# Fitting a minibinder to a mannose-6-phosphate isomerase domain

The surface covered by the binder was mostly β-strand, a hydrophobic patch bordered by charged side chains. It belonged to a mannose-6-phosphate isomerase type II C-terminal domain-containing protein from the Parcubacteria group.

Target sequence: MEHEIKKETRPWGEFVQYVFNEKCTVKIITVKKGEELSLQSHENRDELWVAIDNDLKVELDGREIFPKREDIVFIPRKSKHRLSAPNKKGRILEVSFGDFDEKDEIRYEDKYGRK

Starting minibinder, 94 residues: SEEEEEKEAGKILPRALVKFAEAQLGGKSKKGLENLAKLSNIARAAAKFKEKDLTLKVIDLIDKRLDSVKDEKNGKDVVEKSRKILDEARKKLQ

The predicted pose of the binder on its target:
């Protein structure tokens, strides 16, 4: 069943959800200049991140990755990861495989105090 | 705008799927077969966006890979499920 397009605002930016739990979830995440998402992991889903803009930073299991537009970063389940936009506003396309559930998220670090 | 972002997703997602399939997925192992199912689900998701021709090319690529594994011991169920998903994707693009 198709889900309505949903926009949600967060301190670091926003996301627009285009597909929800049709065996995957598809979002575009926009991160404001100088902001970052929580350092987190998920027990029950893998994710595929596709850079829409240059100048994003991805932390993955202690490594730093700086993808160019259309580069892919695969995020295995249980891996610690974080998206940030250190130099300018940036967008990523996120595909989550399986059922997306915010309760499956473990936050390790959060600049905005949301643990 | 949201319309511009939807257009971007529609172009970028199918291109990324081709790269992912060519570089990372499509083996005959259990893991490779699971990745084909993932690609099929993403293609169905991509069909929601307005880039019909590019998404159809990705669907055809996945179908071709499914043909290459259809006779493998563990491939039959993956192929059946994936083709149903791809049929749904084609319907969304009509």

Every binding verdict was computed from a predicted structure, with nothing measured. Each round made replacements in the baseline, the best design up to that point. Residues belong to the binder unless assigned to the target.

## Round 1

With Ala9Val + Leu33Met + Lys38Arg introduced, predicted affinity rose sharply. On helix 1, Ala9 had touched only target Ile28, whereas Val9 also reached target Tyr18 and Leu93, probably filling the hydrophobic patch better. Nearby, Glu5 gained a hydrogen bond to target Tyr18. On helix 2, Arg38 kept the salt bridge to target Asp46, and position 33 stayed off the interface. All three replacements entered the baseline.

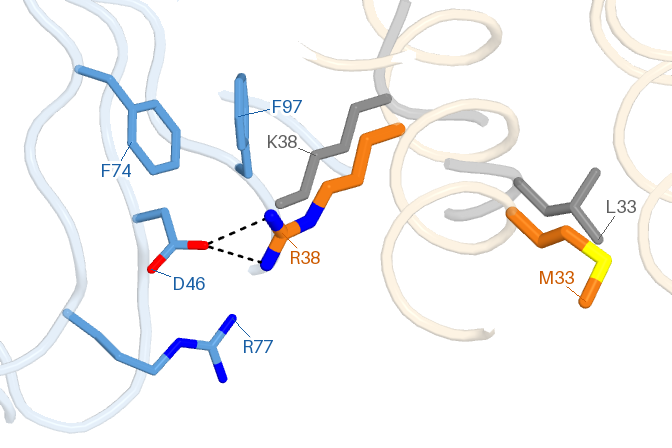
Lys38Arg and Leu33Met, old side chains gray and new ones orange, with target Asp46, Phe74, Arg77 and Phe97 in blue. Throughout, dashed lines are the polar contacts of just the one model drawn; the text follows the consensus of the predictions, so the two can differ.

## Round 2

Modelled binding with Glu5Arg + Arg38His + Ala45Leu worsened greatly. The binder could not be placed reliably, so its new contacts were unknown. In the baseline, which was kept, Glu5 hydrogen-bonded to target Tyr18, Arg38 paired with target Asp46, and Ala45 rested on target Val19.

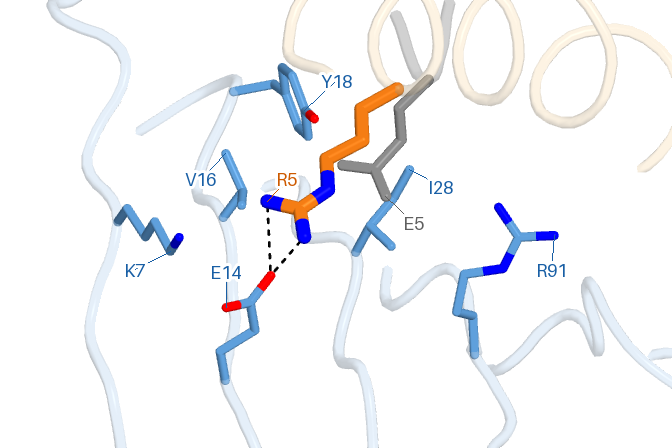
Glu5Arg with target Tyr18, Ile28 and Arg91.

## Round 3

Relative to the baseline, Arg15His + Ala45Val + Lys92Met made a much poorer predicted binder. His15 only grazed target Glu70, giving up arginine's salt bridge, a plausible cost. Val45 added target Cys24 to its contact with target Val19, while position 92 on helix 4 remained outside the interface. The set was dropped.

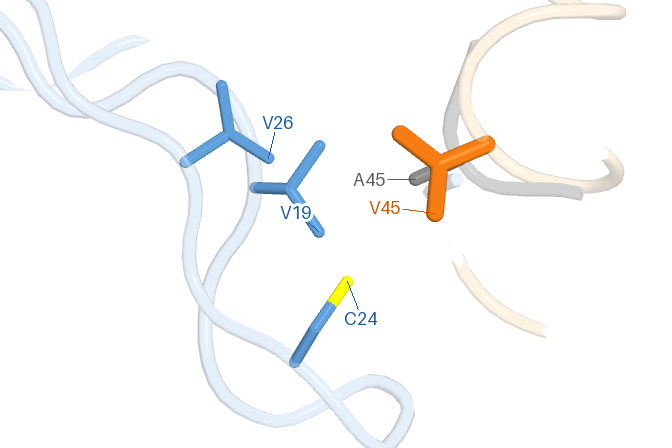
Ala45Val with target Val19, Cys24 and Val26.

## Round 4

When it came to Val9Tyr + Ile42Phe + Phe49Tyr, predicted binding got far worse, and the baseline stood. No dependable complex emerged. Val9 had nestled against target Tyr18, Ile28 and Leu93, and Ile42 against target Cys24, Val95 and Phe97, so aromatic rings may have overcrowded these sites. Tyr49 added a hydroxyl where phenylalanine had met target Tyr18 and Val19.

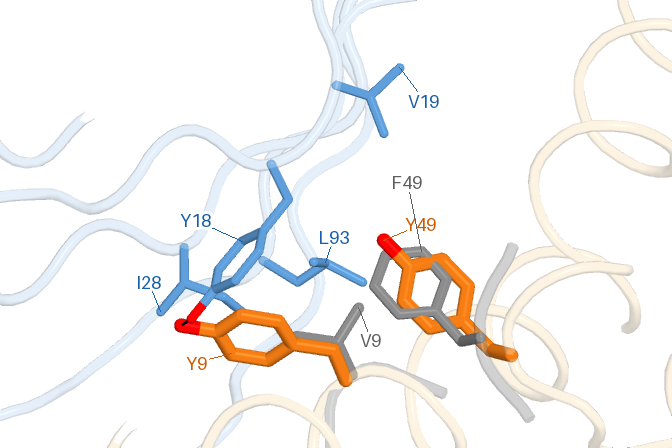
Val9Tyr and Phe49Tyr with target Tyr18, Val19, Ile28 and Leu93.

## Round 5

I judged Glu6Leu + Gly32Leu + Arg83Lys a loser for predicted binding. Leu6 lay against target Tyr18 as glutamate had, and positions 32 and 83 made no lasting contact. The cost may have been indirect, since hydrogen bonds disappeared from Glu5 to target Tyr18 and from Lys19 to the backbone of target Glu70. Nothing was carried forward.

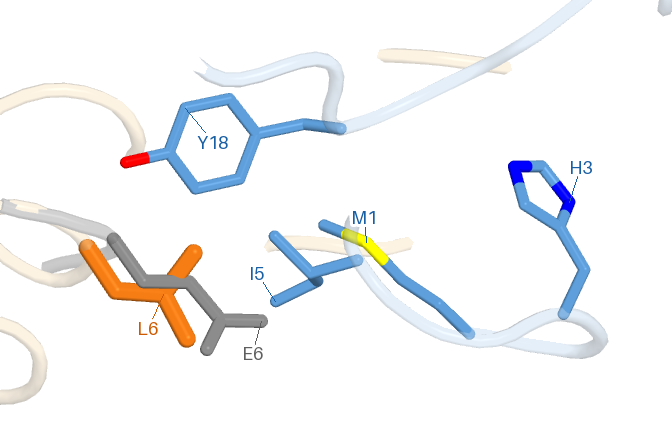
Glu6Leu with target His3, Ile5 and Tyr18.

## Round 6

In this binder, Gly26Pro + Ile42Gly + Arg44Asn boosted predicted binding and set a new baseline. The contacts did not readily explain why. Gly42 surrendered most of isoleucine's packing, and Asn44 lost arginine's faint contact with target Glu22 and Lys23, although Arg38 gained target Phe74. Pro26, off the interface, may have stiffened its loop, or glycine may have let helix 2 settle closer.

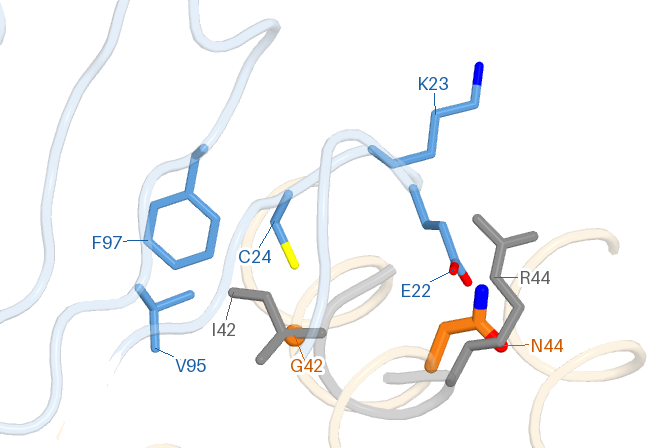
Ile42Gly and Arg44Asn with target Glu22, Lys23, Cys24, Val95 and Phe97.

## Round 7

With Glu2Asp + Glu8Thr + Ala16Met introduced, computed affinity fell steeply. Thr8 lost the salt bridges to target Arg69 and Arg91, and Asp2 lost a marginal contact. Met16 reached beyond target Val50 to target Leu48, Leu93 and Val95, but this extra packing did not rescue the variant, which was discarded.

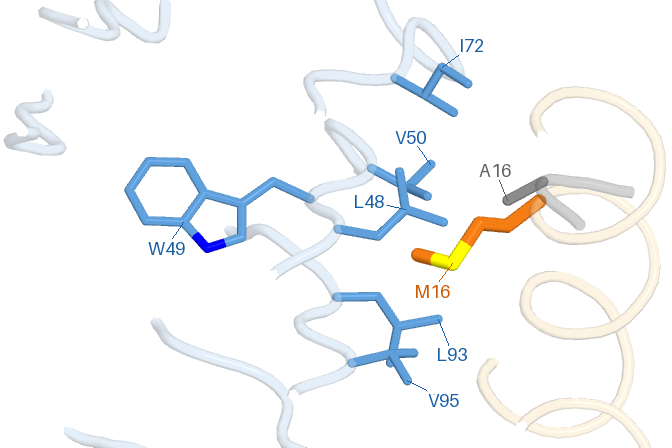
Ala16Met with target Leu48, Val50, Leu93 and Val95.

## Round 8

Predicted binding with Ala16Leu + Lys19Leu + Asn41Arg worsened severely, leaving the baseline unchanged. The binder's placement was uncertain. Leucine may have been too bulky where Ala16 met target Val50, and Leu19 could not supply lysine's hydrogen bond to the backbone of target Glu70. Arg41 put a positive charge where asparagine had touched target Lys23.

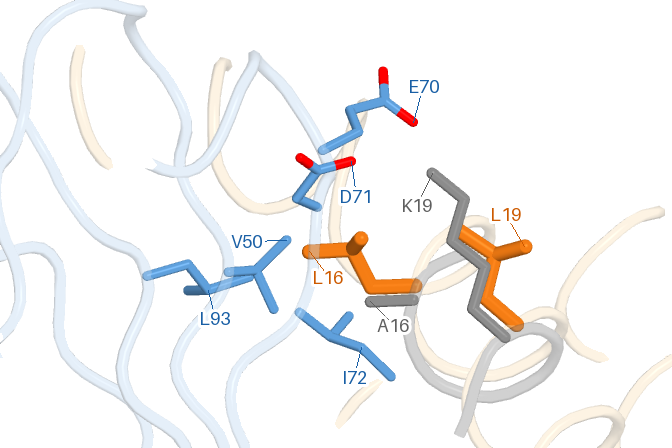
Ala16Leu and Lys19Leu, laid onto the earlier design's pose, with target Val50, Glu70 and Ile72.

## Round 9

Compared with the baseline, Glu6Leu + Ala16Gly + Gly32Leu gave a far weaker predicted binder, with no trustworthy placement, and was rejected. Both leucines had appeared in the milder loss of round 5. Gly16 removed the methyl group facing target Val50 and may also have loosened helix 1.

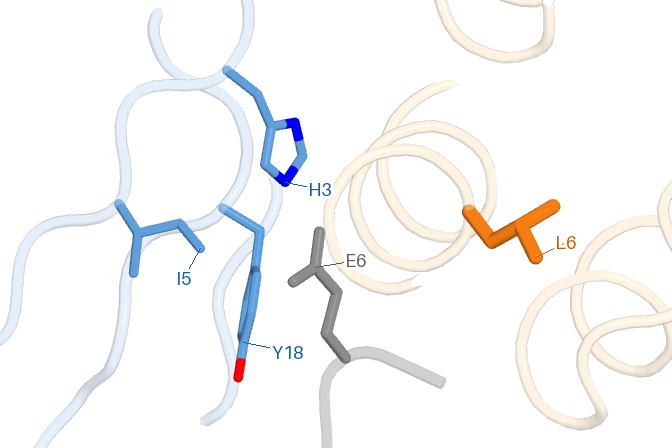
Glu6Leu, superimposed on the earlier design's pose, with target His3, Ile5 and Tyr18.

## Round 10

As for Ala16Leu + Arg38Ile + Asn41Arg, modelled binding got much worse, and the baseline stayed. As in round 8, no convincing complex formed, although Lys19 was intact this time. The shared Leu16 and Arg41 were therefore suspects, but Ile38 also removed the charge that had paired with target Asp46.

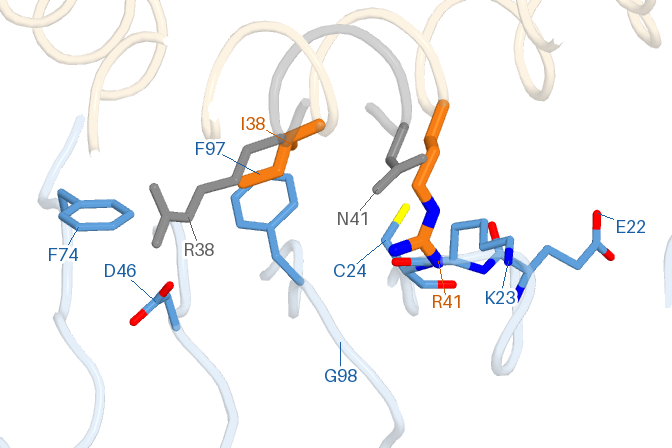
Arg38Ile and Asn41Arg, laid onto the earlier design's pose, with target Lys23, Asp46, Phe74 and Phe97.

## Round 11

I rated Glu5Arg + Glu6Asp + Ala16Thr a heavy loser for predicted binding. Arg5 lay on target Val16 and Tyr18 but lacked glutamate's hydrogen bond to that tyrosine and its salt bridge to target Arg91, suggesting that an acid suited this site. Asp6 still touched target Tyr18, and Thr16 added target Leu48 and Ile72. Elsewhere, Glu8 lost its pairing with target Arg69. None of the replacements was kept.

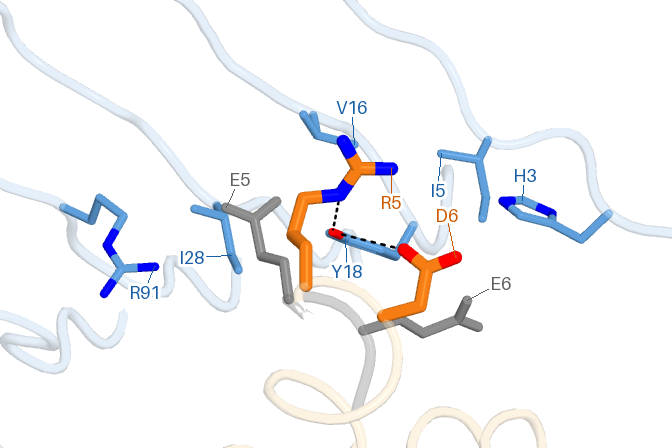
Glu5Arg and Glu6Asp with target Val16, Tyr18, Ile28 and Arg91.

## Round 12

In this binder, Glu8Arg + Ala45Glu + Lys48Ala greatly reduced predicted binding and was set aside. The complex was too uncertain to read, but charge offered a likely explanation. Arg8 replaced the acid paired with target Arg69 and Arg91, Ala48 removed the partner of target Glu22, and Glu45 put a charge where alanine had met hydrophobic target Val19.

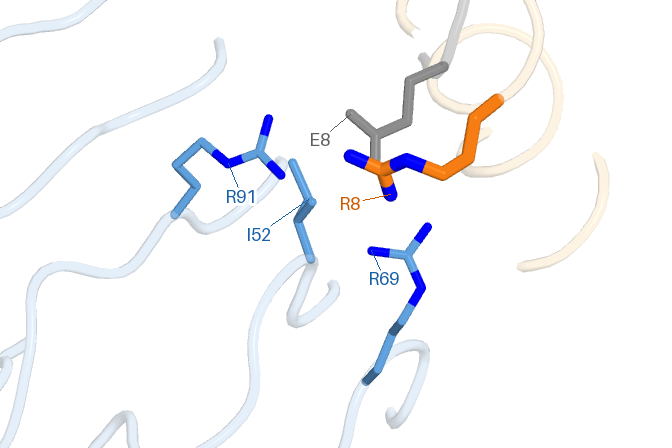
Glu8Arg, overlaid on the earlier design's pose, with target Ile52, Arg69 and Arg91.

## Round 13

With Arg38His + Ala45Thr introduced, predicted affinity rose, and both joined the baseline. His38 traded the salt bridge with target Asp46 for a hydrogen bond, stayed against target Phe74 and Phe97, and removed a like-charge approach to target Arg77. Thr45 touched target Val19 and Cys24, as the similarly sized valine had in round 3, but also hydrogen-bonded to the target backbone at Glu22 and Cys24. His38 had been part of round 2's losing set, a reminder that a combination's fate need not be that of each member.

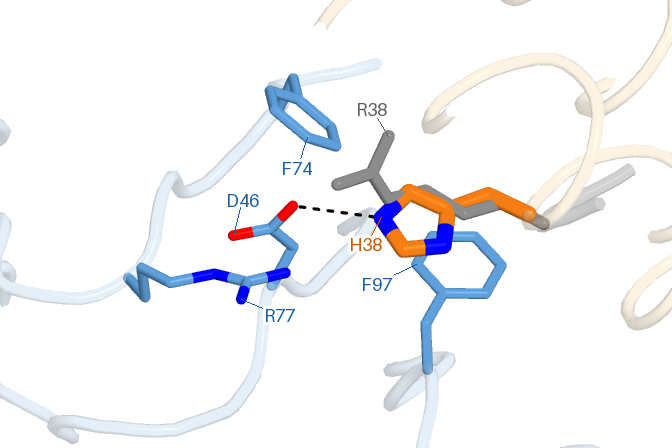
Arg38His with target Asp46, Phe74, Arg77 and Phe97.

## Round 14

Computed binding with Val9Ser + Leu17Met + Phe49Trp deteriorated sharply, so the baseline remained. No reliable arrangement was found. Serine probably gave up valine's hydrophobic fit against target Ile28 and Leu93, while tryptophan may have crowded target Tyr18 and Val19. Leu17 had only brushed target Leu48.

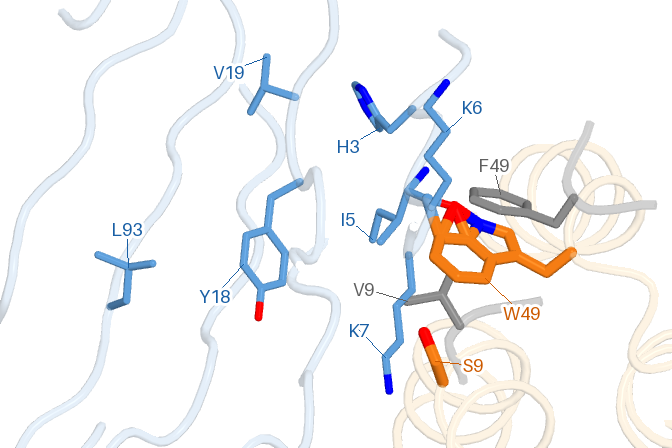
Val9Ser and Phe49Trp with target Tyr18, Val19 and Leu93.

## Round 15

Relative to the baseline, Lys30Pro + His38Arg made a poorer predicted binder and was not kept. Arg38 regained the salt bridge to target Asp46 but again approached target Arg77, and Phe20 lost contact with target Phe97. This supported histidine at position 38, although Pro30, away from the target, could have disturbed helix 2.

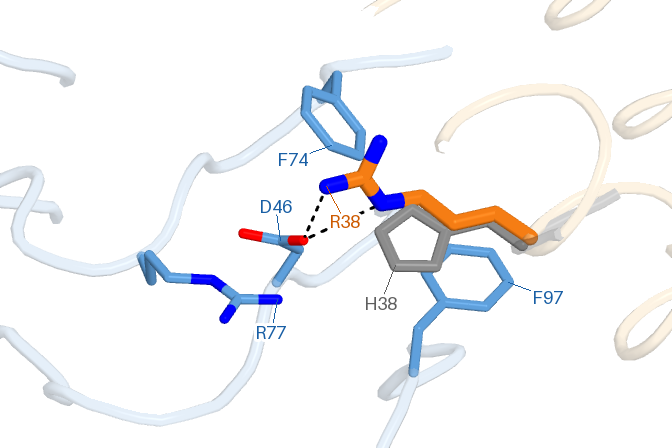
His38Arg with target Asp46, Phe74, Arg77 and Phe97.

## Round 16

When it came to Glu2Val + Glu5Tyr + Gly42Tyr, predicted binding got far worse, and the baseline held. Val2 lost a salt bridge to target Lys7, and Tyr5 lost the polar links to target Tyr18 and Arg91. Tyr42 reached target Leu48 and Val95, but His38 came off target Phe97, perhaps displaced by the added bulk.

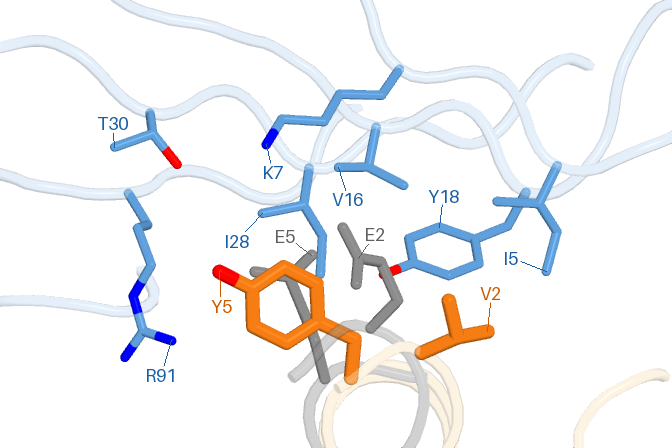
Glu5Tyr and Glu2Val with target Lys7, Tyr18, Ile28 and Arg91.

## Round 17

I counted Lys19Met + Lys48His a major loser for predicted binding, and it was dropped. The binder had no well-defined position. Lys19 had hydrogen-bonded to the backbone of target Glu70, and Lys48 had paired with target Glu22. Methionine cannot donate that bond and histidine is mostly neutral, so both links were probably compromised.

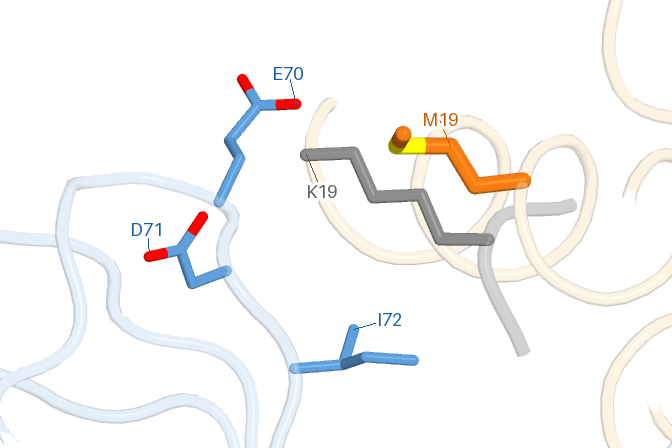
Lys19Met, laid onto the earlier design's pose, with target Glu70, Asp71 and Ile72.

## The final design

The best design came from round 13 and was predicted to bind far better than the start, with a confidently modelled interface. Its net replacements were Ala9Val + Gly26Pro + Leu33Met + Lys38His + Ile42Gly + Arg44Asn + Ala45Thr.

Final sequence: SEEEEEKEVGKILPRALVKFAEAQLPGKSKKGMENLAHLSNGANTAAKFKEKDLTLKVIDLIDKRLDSVKDEKNGKDVVEKSRKILDEARKKLQ

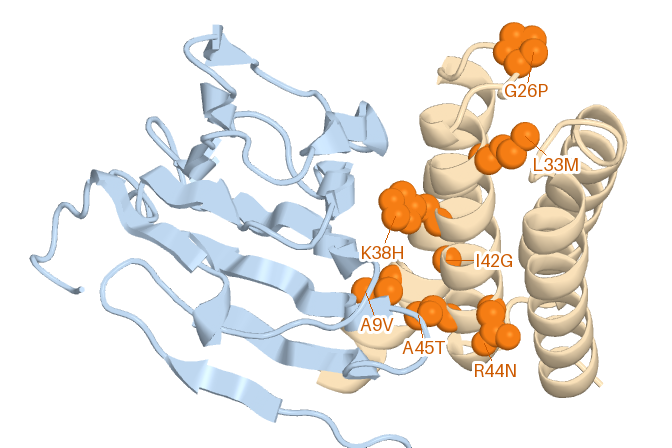
The final complex, with the target pale blue, the binder pale orange and side chains that differ from the start as orange spheres.

## What the predictions favored

No replacement was tested alone, so these preferences are inferences.

Over the hydrophobic patch, the predictions favored modest side chains on helix 1: Val9 against target Ile28 and Leu93, and Ala16 against target Val50. Ile12, Leu13 and Phe20, never varied, supplied further packing. On helix 2, they favored Phe49 against target Tyr18 and Val19, tiny Gly42, and residues that both packed and hydrogen-bonded, namely His38 at target Asp46 and Thr45 at target Cys24.

Around the rim, they favored complementary charges. Glu2, Glu5 and Glu8 faced the target's basic Lys7, Arg69 and Arg91, while Arg15, Lys19 and Lys48 engaged target Glu70 and Glu22.

The predictions argued against neutralizing or reversing those rim charges, replacing Ala16, or putting aromatic rings at positions 9 and 42. Larger side chains sometimes touched more of the target, yet the designs carrying them could still fare much worse, as when rim salt bridges were lost in the same round.